Designing a minibinder against a ClpX-type ZB domain protein

A glutamate on a strand sits at the centre of this site, offering a binder both its backbone and its carboxylate, with a tryptophan and an acidic loop nearby. The target is a ClpX-type ZB domain-containing protein from Planctomycetota, and the binder has 66 residues. All structures and outcomes here are computed predictions, not experimental measurements.

Target sequence: MFRPGTDEVNVQYEDVLCNFCHQPWDPDDPSRPLIEGHHGSHLCGECLSLAYQAIVHEGQNLRVEGLPCSMCLEQRDDECWRSAEFPDVCLCRRCIKQGATALEKDKEYTWKRPVSANAPASAPAIDHDEESDDDSDSCSV

Starting binder: NLEEKFIAFLDSLPEDSSSRKLFRQQLREIEELPGEEREEALELLYRRMRRFIYYDENGHFFFFIN

The two are predicted to dock like this:
């Protein structure tokens, strides 16, 4: 999206916002590239990471009937992520995975595919002090 | 030439494309610059365009030409 009041014949970098967080795009930050979808919709790398974590790793689904994916405009059966701050924009699982694949293939982007939030093997300096939670995590559902 | 490829890429985008509007405007501003200042600004523009990906109506991502 463009910042409200943008002169569309005189667009500047600060006018270019992510639809999902409304942060302006930083063209000099390779860790936060911008993906343009249909009708000038924008998805930044930070929101892609949040959506990927929520949909792919956590199995969330915030799909709303009659609300198409903001990027591809399709109403598939796929899980959808929604911005907490801007809940009228959503992002389907297909676009999330295609966006992640695209950003991983090109070394121009330093964006990294999110790892699972439950990846304790990657937690180096954690002490053994959180035993208070071990009883609840053994729930076999 | 590289500049012609960038213009052709931008012209392949829909008329309501935000990246088309943005980068065509940036290119217009750069074309008013003299000499070495213009060439430095063009290199920066092309690098910035590489950090913008277009997602077409067929579900394909466009990467800027290397």
């Amino acid at each position: 999206m463009f910042r409200p009041g943008t002169d569309e014949v005189n667009v500047q970098y600060e006018d270019v916002l992510c639809n999902f967080c409304h942060q302006p795009w930083d063209p000099d930050d390779p860790s936060r590239p911008l993906i343009e979808g249909h009708h000038g919709s924008h998805l930044c790398g930070e929101c892609l990471s949040l959506a990927y974590q929520a949909i792919v790793h956590e199995g969330q689904n915030l799909r709303v009937e009659g609300l198409p994916c903001s990027m591809c405009l399709e109403q598939r059966d796929d899980e959808c992520w929604r911005s907490a701050e801007f809940p009228d924009v959503c992002l389907c699982r297909r676009c999330i995975k295609q966006g992640a694949t695209a950003l991983e293939k090109d070394k121009e982007y330093t964006w990294k595919r999110p790892v699972s939030a439950n990846a304790p093997a990657s937690a180096p300096a954690i002490d053994h002090d959180e035993e208070s939670d071990d009883d609840s995590d053994s729930c076999s559902v | 030439n590289l500049e012609e490829k960038f213009i052709a890429f931008l012209d392949s985008l829909p008329e309501d494309s935000s990246s088309r509007k943005l980068f065509r405007q940036q290119l217009r501003e750069i074309e008013e610059l003299p000499g070495e200042e213009r060439e430095e600004a063009l290199e920066l523009l092309y690098r910035r365009m590489r950090r913008f990906i277009y997602y077409d109506e067929n579900g394909h991502f466009f990467f800027f030409i290397n």

At the start, the binder's first strand pairs with target L34 and E36, while its S17, S18 and S19 also hydrogen-bond to E36. Its second helix lies across target Y13 and W25. Each trial mutates the template, meaning the best design so far, and is compared with it.

1. Is the S19->P/Q26->K/I53->V/F63->Y variant a stronger binder than the template? No, it is predicted to be much weaker. Proline in the second helix gives up the serine's hydrogen bonds to target E36, and lysine loses those to V11 and Q12. Valine no longer reaches target L103, and tyrosine only grazes D106 and Y109. The lost bonds to E36 are a plausible cause, but no mutation is isolated.

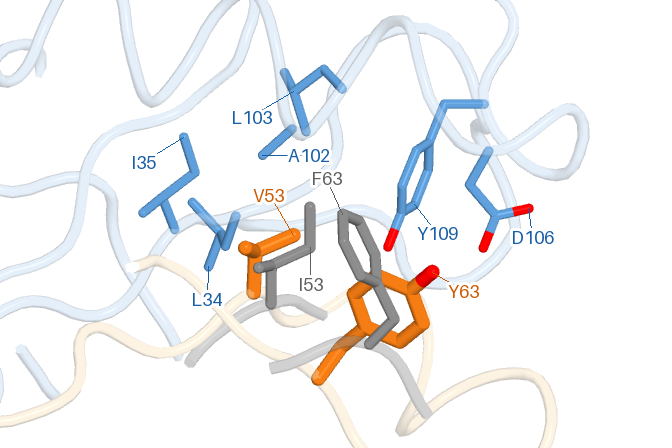
I53->V/F63->Y, with old side chains in gray, new ones in orange, and target residues including I35, L103, D106 and Y109 in blue. In every panel, a dashed line is a polar contact in that particular model; the text counts only contacts that most of the models share.

2. What does I53->R do to affinity for the target? It leaves predicted affinity about the same. This first-strand position trades packing against target L103 and Y109, and backbone pairing with L34, for a salt bridge to D106. The gain may offset the losses, and the template keeps isoleucine.

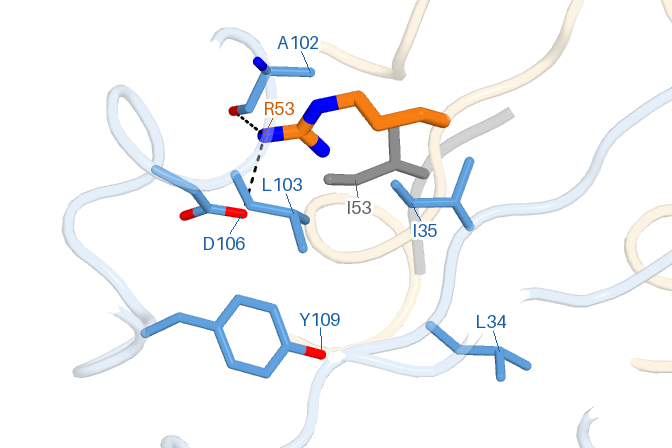
I53->R near target I35, L103, D106 and Y109.

3. Does L22->H/Q25->H/Q26->I/F61->H leave binding unchanged? No, predicted binding falls sharply, and the binder cannot be placed reliably. In the template, L22 nestles among target V11, Y13, V16 and W25, while second-strand F61 covers I35 and the helix around G99. Polar histidine may suit these greasy patches poorly, though any of the mutations could contribute.

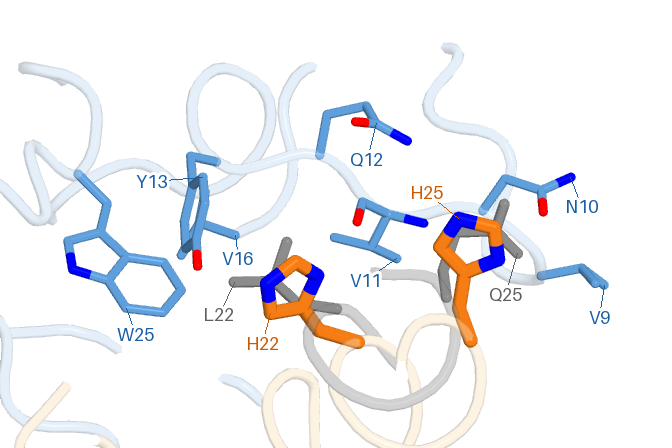
L22->H/Q25->H with target N10, V11, Y13, V16 and W25.

4. Does S18->T/Q25->G/R51->H/F63->A make a stronger binder? No, a weaker one in the prediction. Threonine keeps most of the serine's contacts, but glycine lets go of target N10, histidine lacks the salt bridge to E108, and alanine abandons A102 and D106. The cost cannot be assigned to any single mutation.

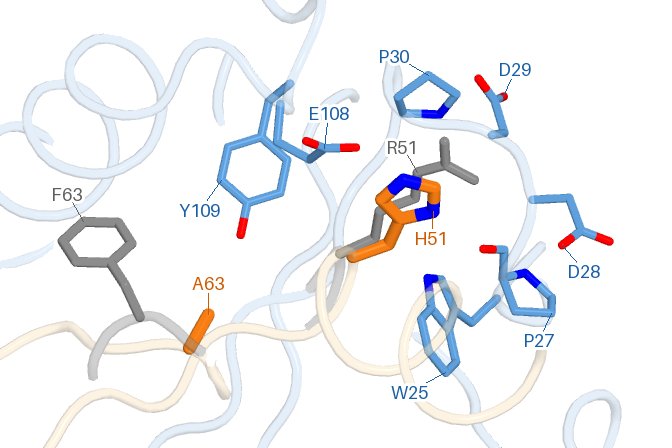
R51->H/F63->A near target P27, P30, E108 and Y109.

5. How does F52->Y affect affinity? It lowers the computed affinity. The first-strand ring still rests on target W25 and L34, and its new hydroxyl bonds to E36 and H42. Binder S18 loses its side-chain bonds to those same residues, so tyrosine seems to displace an existing partner.

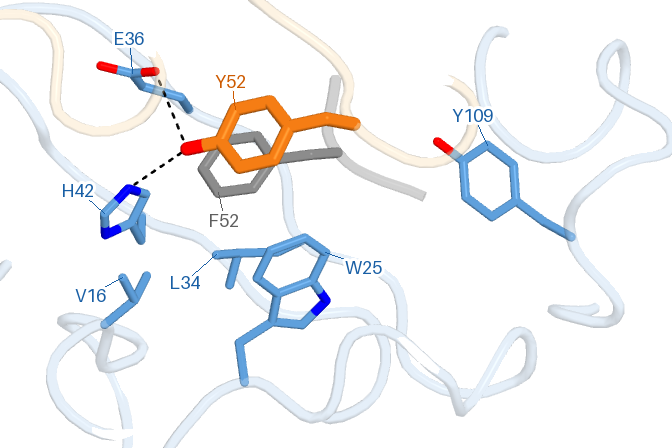
F52->Y among target W25, L34, E36 and H42.

6. Is binding unchanged by S17->D/K21->L/R48->K/I53->R? No, modelled binding drops steeply, with no dependable placement of the binder. Aspartate puts a negative charge where serine bonds to target E36, and leucine cannot keep the salt bridge to E8. Since I53->R is tolerated alone, the other mutations or their combination are the likelier cause.

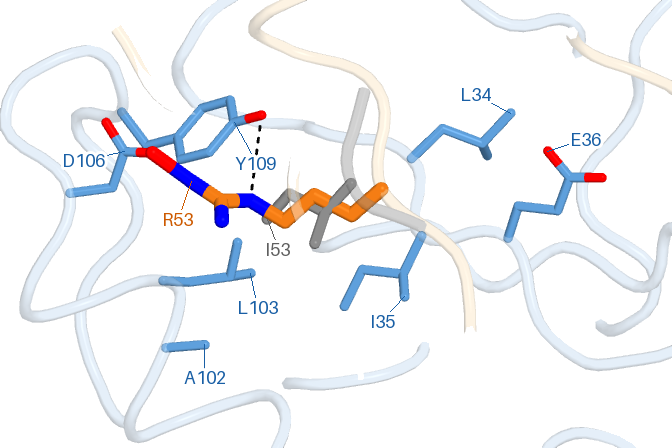
I53->R with target L34, I35, E36 and D106.

7. Is the Y55->F variant stronger than the template? No, it is predicted to be roughly equivalent. This first-strand residue keeps its backbone pairing with target E36, while the ring moves from C72 toward I35, M71 and C95. The hydroxyl appears dispensable, and the starting design remains the template.

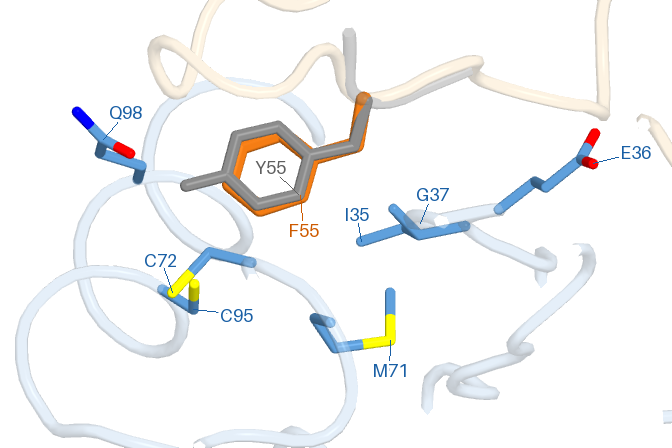
Y55->F near target E36, G37, M71, C72 and C95.

8. What does Q25->Y do to affinity? It raises predicted affinity, and the mutation enters the template. On the second helix, glutamine hydrogen-bonds to target N10. Tyrosine lies against N10 and bonds to Q12 instead, replacing binder E29 as its partner. A ring with a polar group may fit this loop better by combining packing with hydrogen bonding.

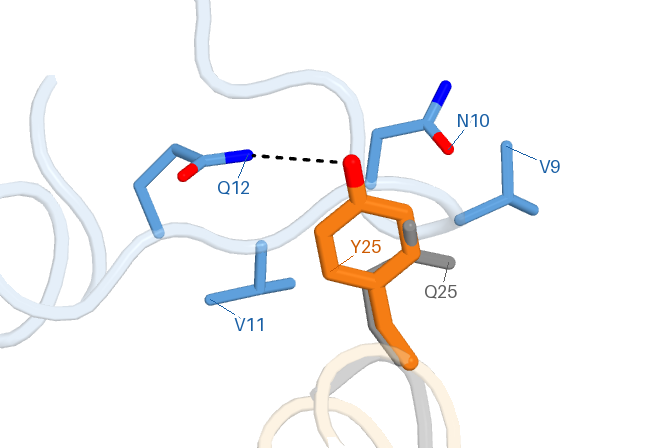
Q25->Y beside target V9, N10, V11 and Q12.

9. Does E4->R/I53->V/Y54->F/Y55->P leave binding unchanged? No, computed binding goes up, and all four mutations are carried forward. Position 4, on the first helix, stays off the target. In the first strand, valine preserves pairing with target L34 and E36, phenylalanine only brushes E36, and proline, lacking an amide hydrogen, rests against E36 without pairing. These contacts do not readily explain the gain.

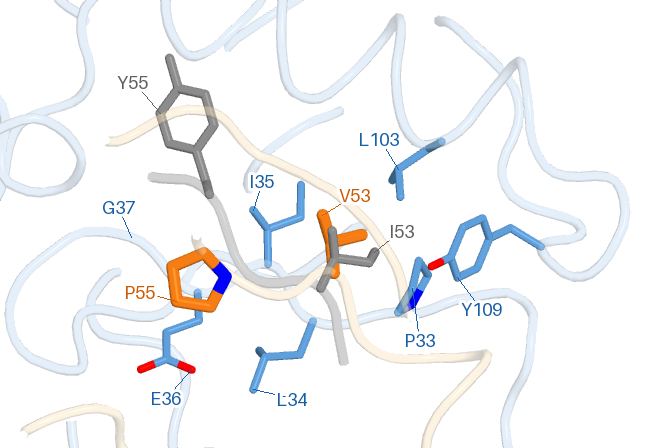
I53->V/Y55->P along target L34, I35, E36 and G37.

10. Is the F52->I variant a stronger binder? No, it is modelled as far weaker. Isoleucine still touches target W25 and L34 but misses E36, and binder L22 loses contact with W25. A smaller, branched side chain probably cannot fill the space that the flat ring occupies.

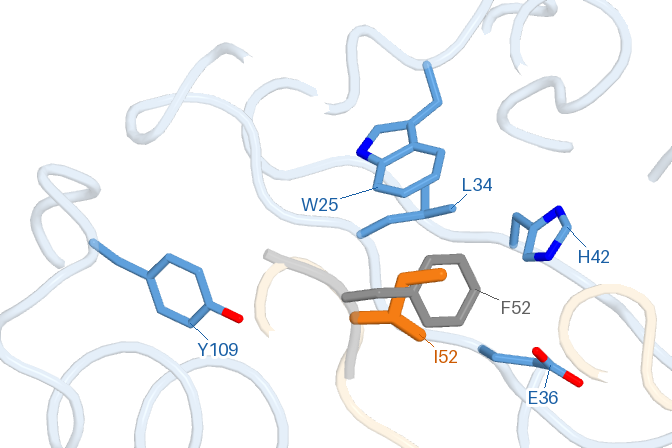
F52->I among target W25, L34, E36 and H42.

11. What happens to affinity with P55->F? It is predicted to fall a long way. Phenylalanine restores backbone pairing with target E36 and reaches G37, H38, M71 and C72. However, binder R51 loses its hold on target P27 and D28, suggesting that accommodating the ring disturbs the interface elsewhere.

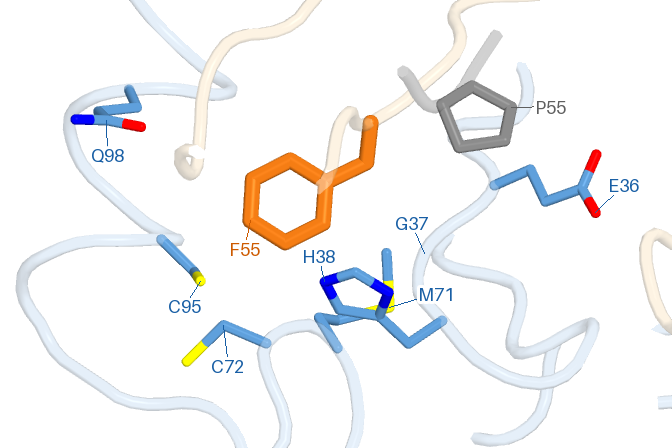
P55->F near target E36, G37, H38, M71 and C72.

12. Does binding stay the same with Y25->H/R51->H? No, predicted binding rises, and both histidines join the template. Binder H25 hydrogen-bonds to target N10 as well as Q12. At the end of the third helix, H51 gives up the salt bridge to target E108 but adds D29 to its contacts along the P27 to P30 loop. Either mutation, or both, could supply the gain.

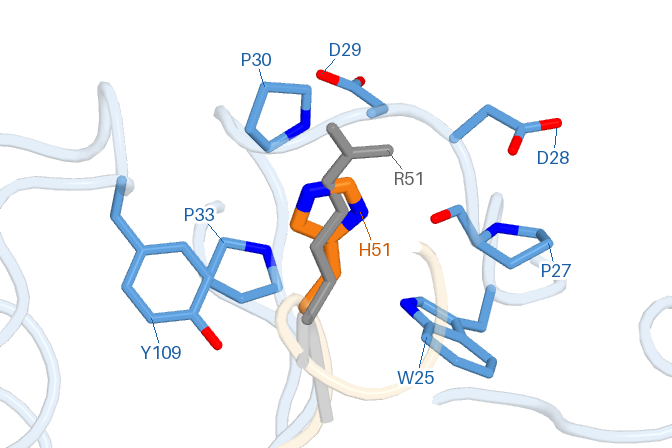
R51->H against target P27, D28, D29 and P30.

13. Is the H25->N/H51->R variant stronger than the template? No, it is expected to bind more weakly. Asparagine exchanges the bond to target Q12 for one to the V11 backbone. Arginine recovers the salt bridge to target E108 as binder R50 loses its own, and contact with target D29 disappears. The effects of the two positions remain entangled.

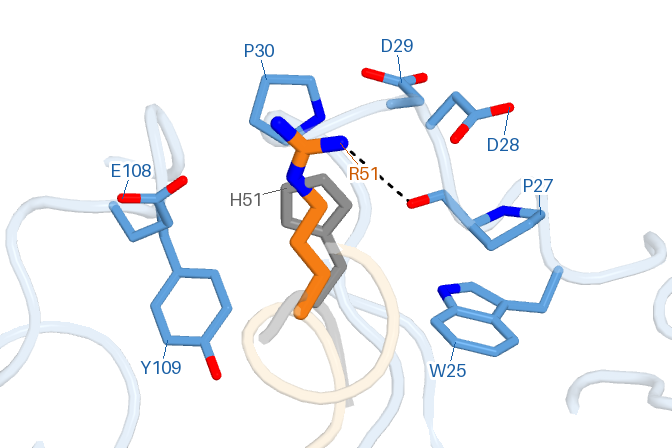
H51->R with target P27, D28, D29, P30 and E108.

14. What does S17->Y do to affinity? It greatly lowers modelled affinity. In the loop before the second helix, serine hydrogen-bonds to target E36, whereas tyrosine merely leans on it. Its hydroxyl probably sits too far from the binder's backbone to make the same bond.

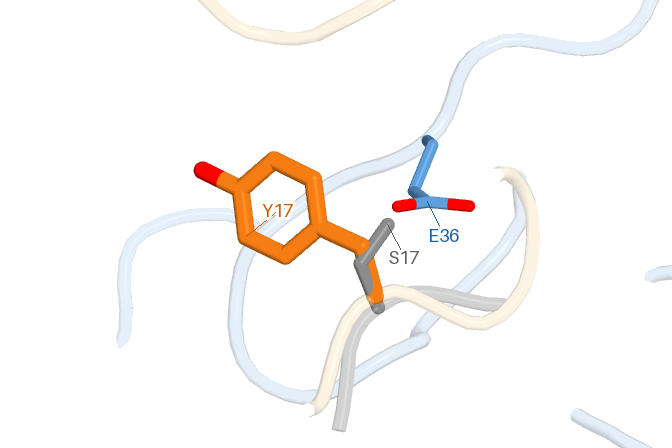
S17->Y beside target E36.

15. Does F61->Y leave binding unchanged? No, predicted binding goes down. The second-strand ring leaves target I35, Q98 and G99 and touches E36 instead. The original patch may have no room or partner for an added hydroxyl.

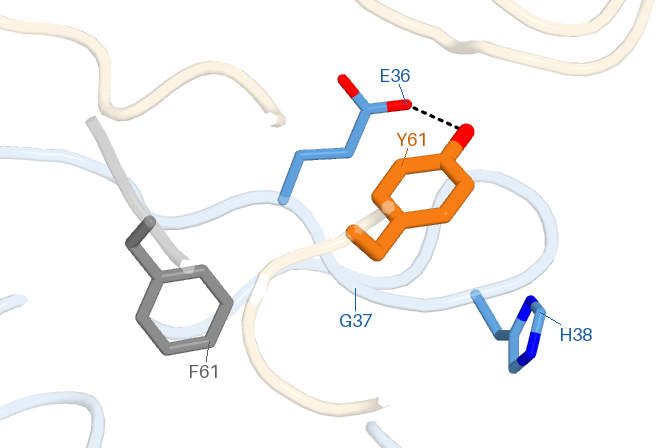
F61->Y near target E36, G37 and H38, with the old binder overlaid on the new pose.

16. Does D11->N make a stronger binder? Yes, it is predicted to be stronger, and it becomes the template. Neither side chain at this first-helix position makes lasting contact with the target, though the binder's terminal N66 gains hydrogen bonds and packing with target K107. Removing a negative charge might help against an acidic target, but local contacts offer no explanation.

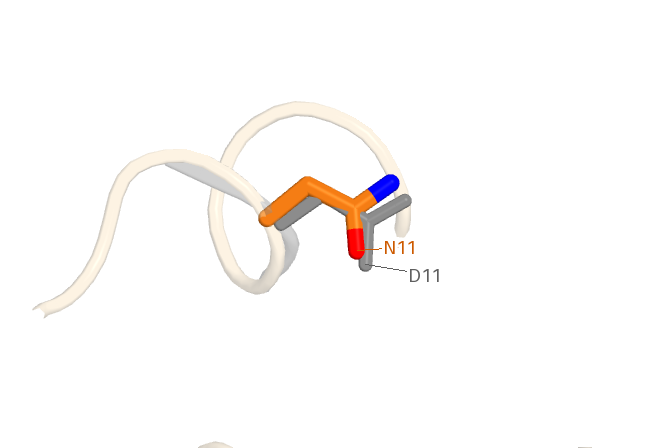
D11->N on the binder, with no target residue close enough to draw.

17. How does H51->N affect affinity? It lowers the expected affinity. Asparagine retains the bonds to the backbone of target P27 and L34 but no longer covers D28 and D29. Binder N66 also loses its bonds to target K105 and K107. Histidine's broader surface seems to offer something beyond hydrogen bonding.

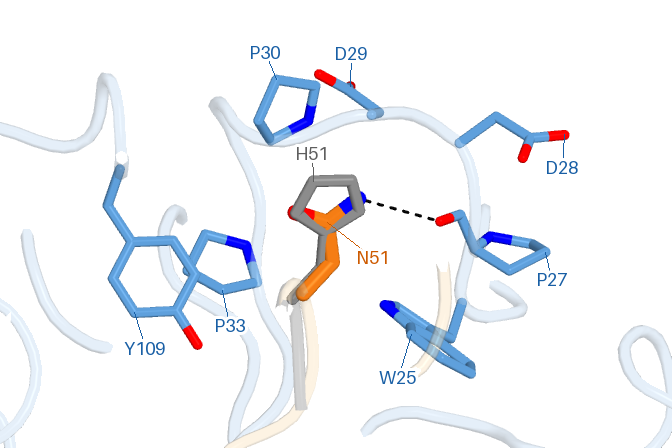
H51->N against target P27, D28, D29 and P30.

18. Is binding unchanged by P55->H? No, computed binding drops heavily. Histidine regains backbone pairing with target E36 and touches G37 and C72, while binder H51 comes away from target D28 and D29. As with phenylalanine here, new local contacts appear to come at the expense of the acidic loop.

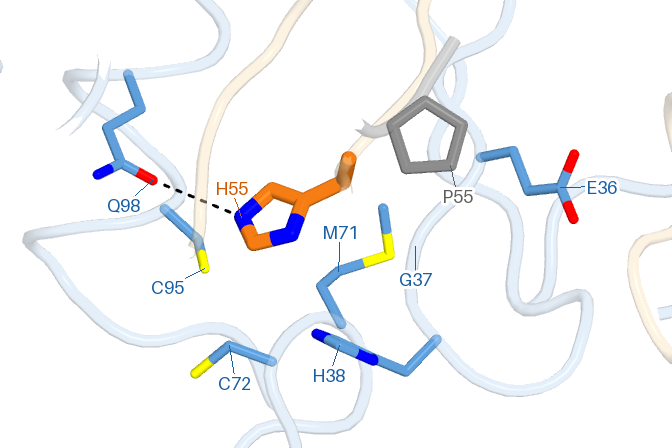
P55->H near target E36, G37, H38 and C72.

The best design is the template from trial 16, which is predicted to bind far more strongly than the start. It carries E4->R/D11->N/Q25->H/R51->H/I53->V/Y54->F/Y55->P.

Final binder: NLERKFIAFLNSLPEDSSSRKLFRHQLREIEELPGEEREEALELLYRRMRHFVFPDENGHFFFFIN

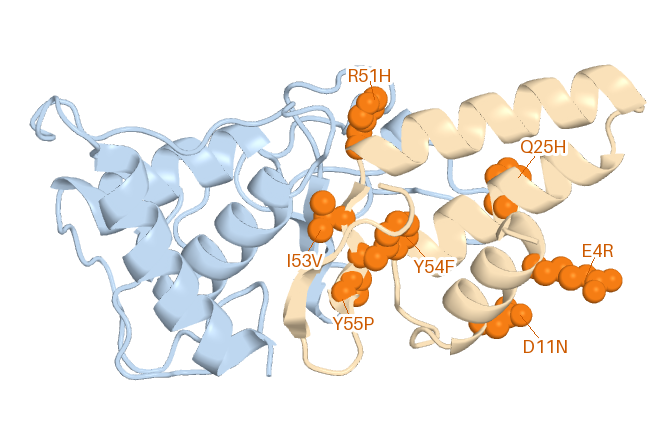
The whole final complex, with the target in pale blue, the binder in pale orange, and side chains that differ from the start as orange spheres.

What does this target want from a binder? The predictions favor small hydrogen-bond donors at binder positions 17 to 19 around target E36, together with backbone pairing from positions 51 and 53 to target L34 and E36. The side chain at 53 has some latitude. Phenylalanine is preferred at 52, against target W25 and L34, and at 61, against I35 and the neighbouring helix. Leucine at 22 fills the patch by target Y13 and W25, although it is never tested alone.

Along the target's loops, the predictions favor a hydrogen-bonding ring at binder position 25 and, in this framework, histidine at 51. They also favor proline at 55 and asparagine over aspartate at 11. They argue against tyrosine at 17, 52 or 61, isoleucine at 52, and replacing proline 55 with phenylalanine or histidine, even though those replacements restore backbone pairing.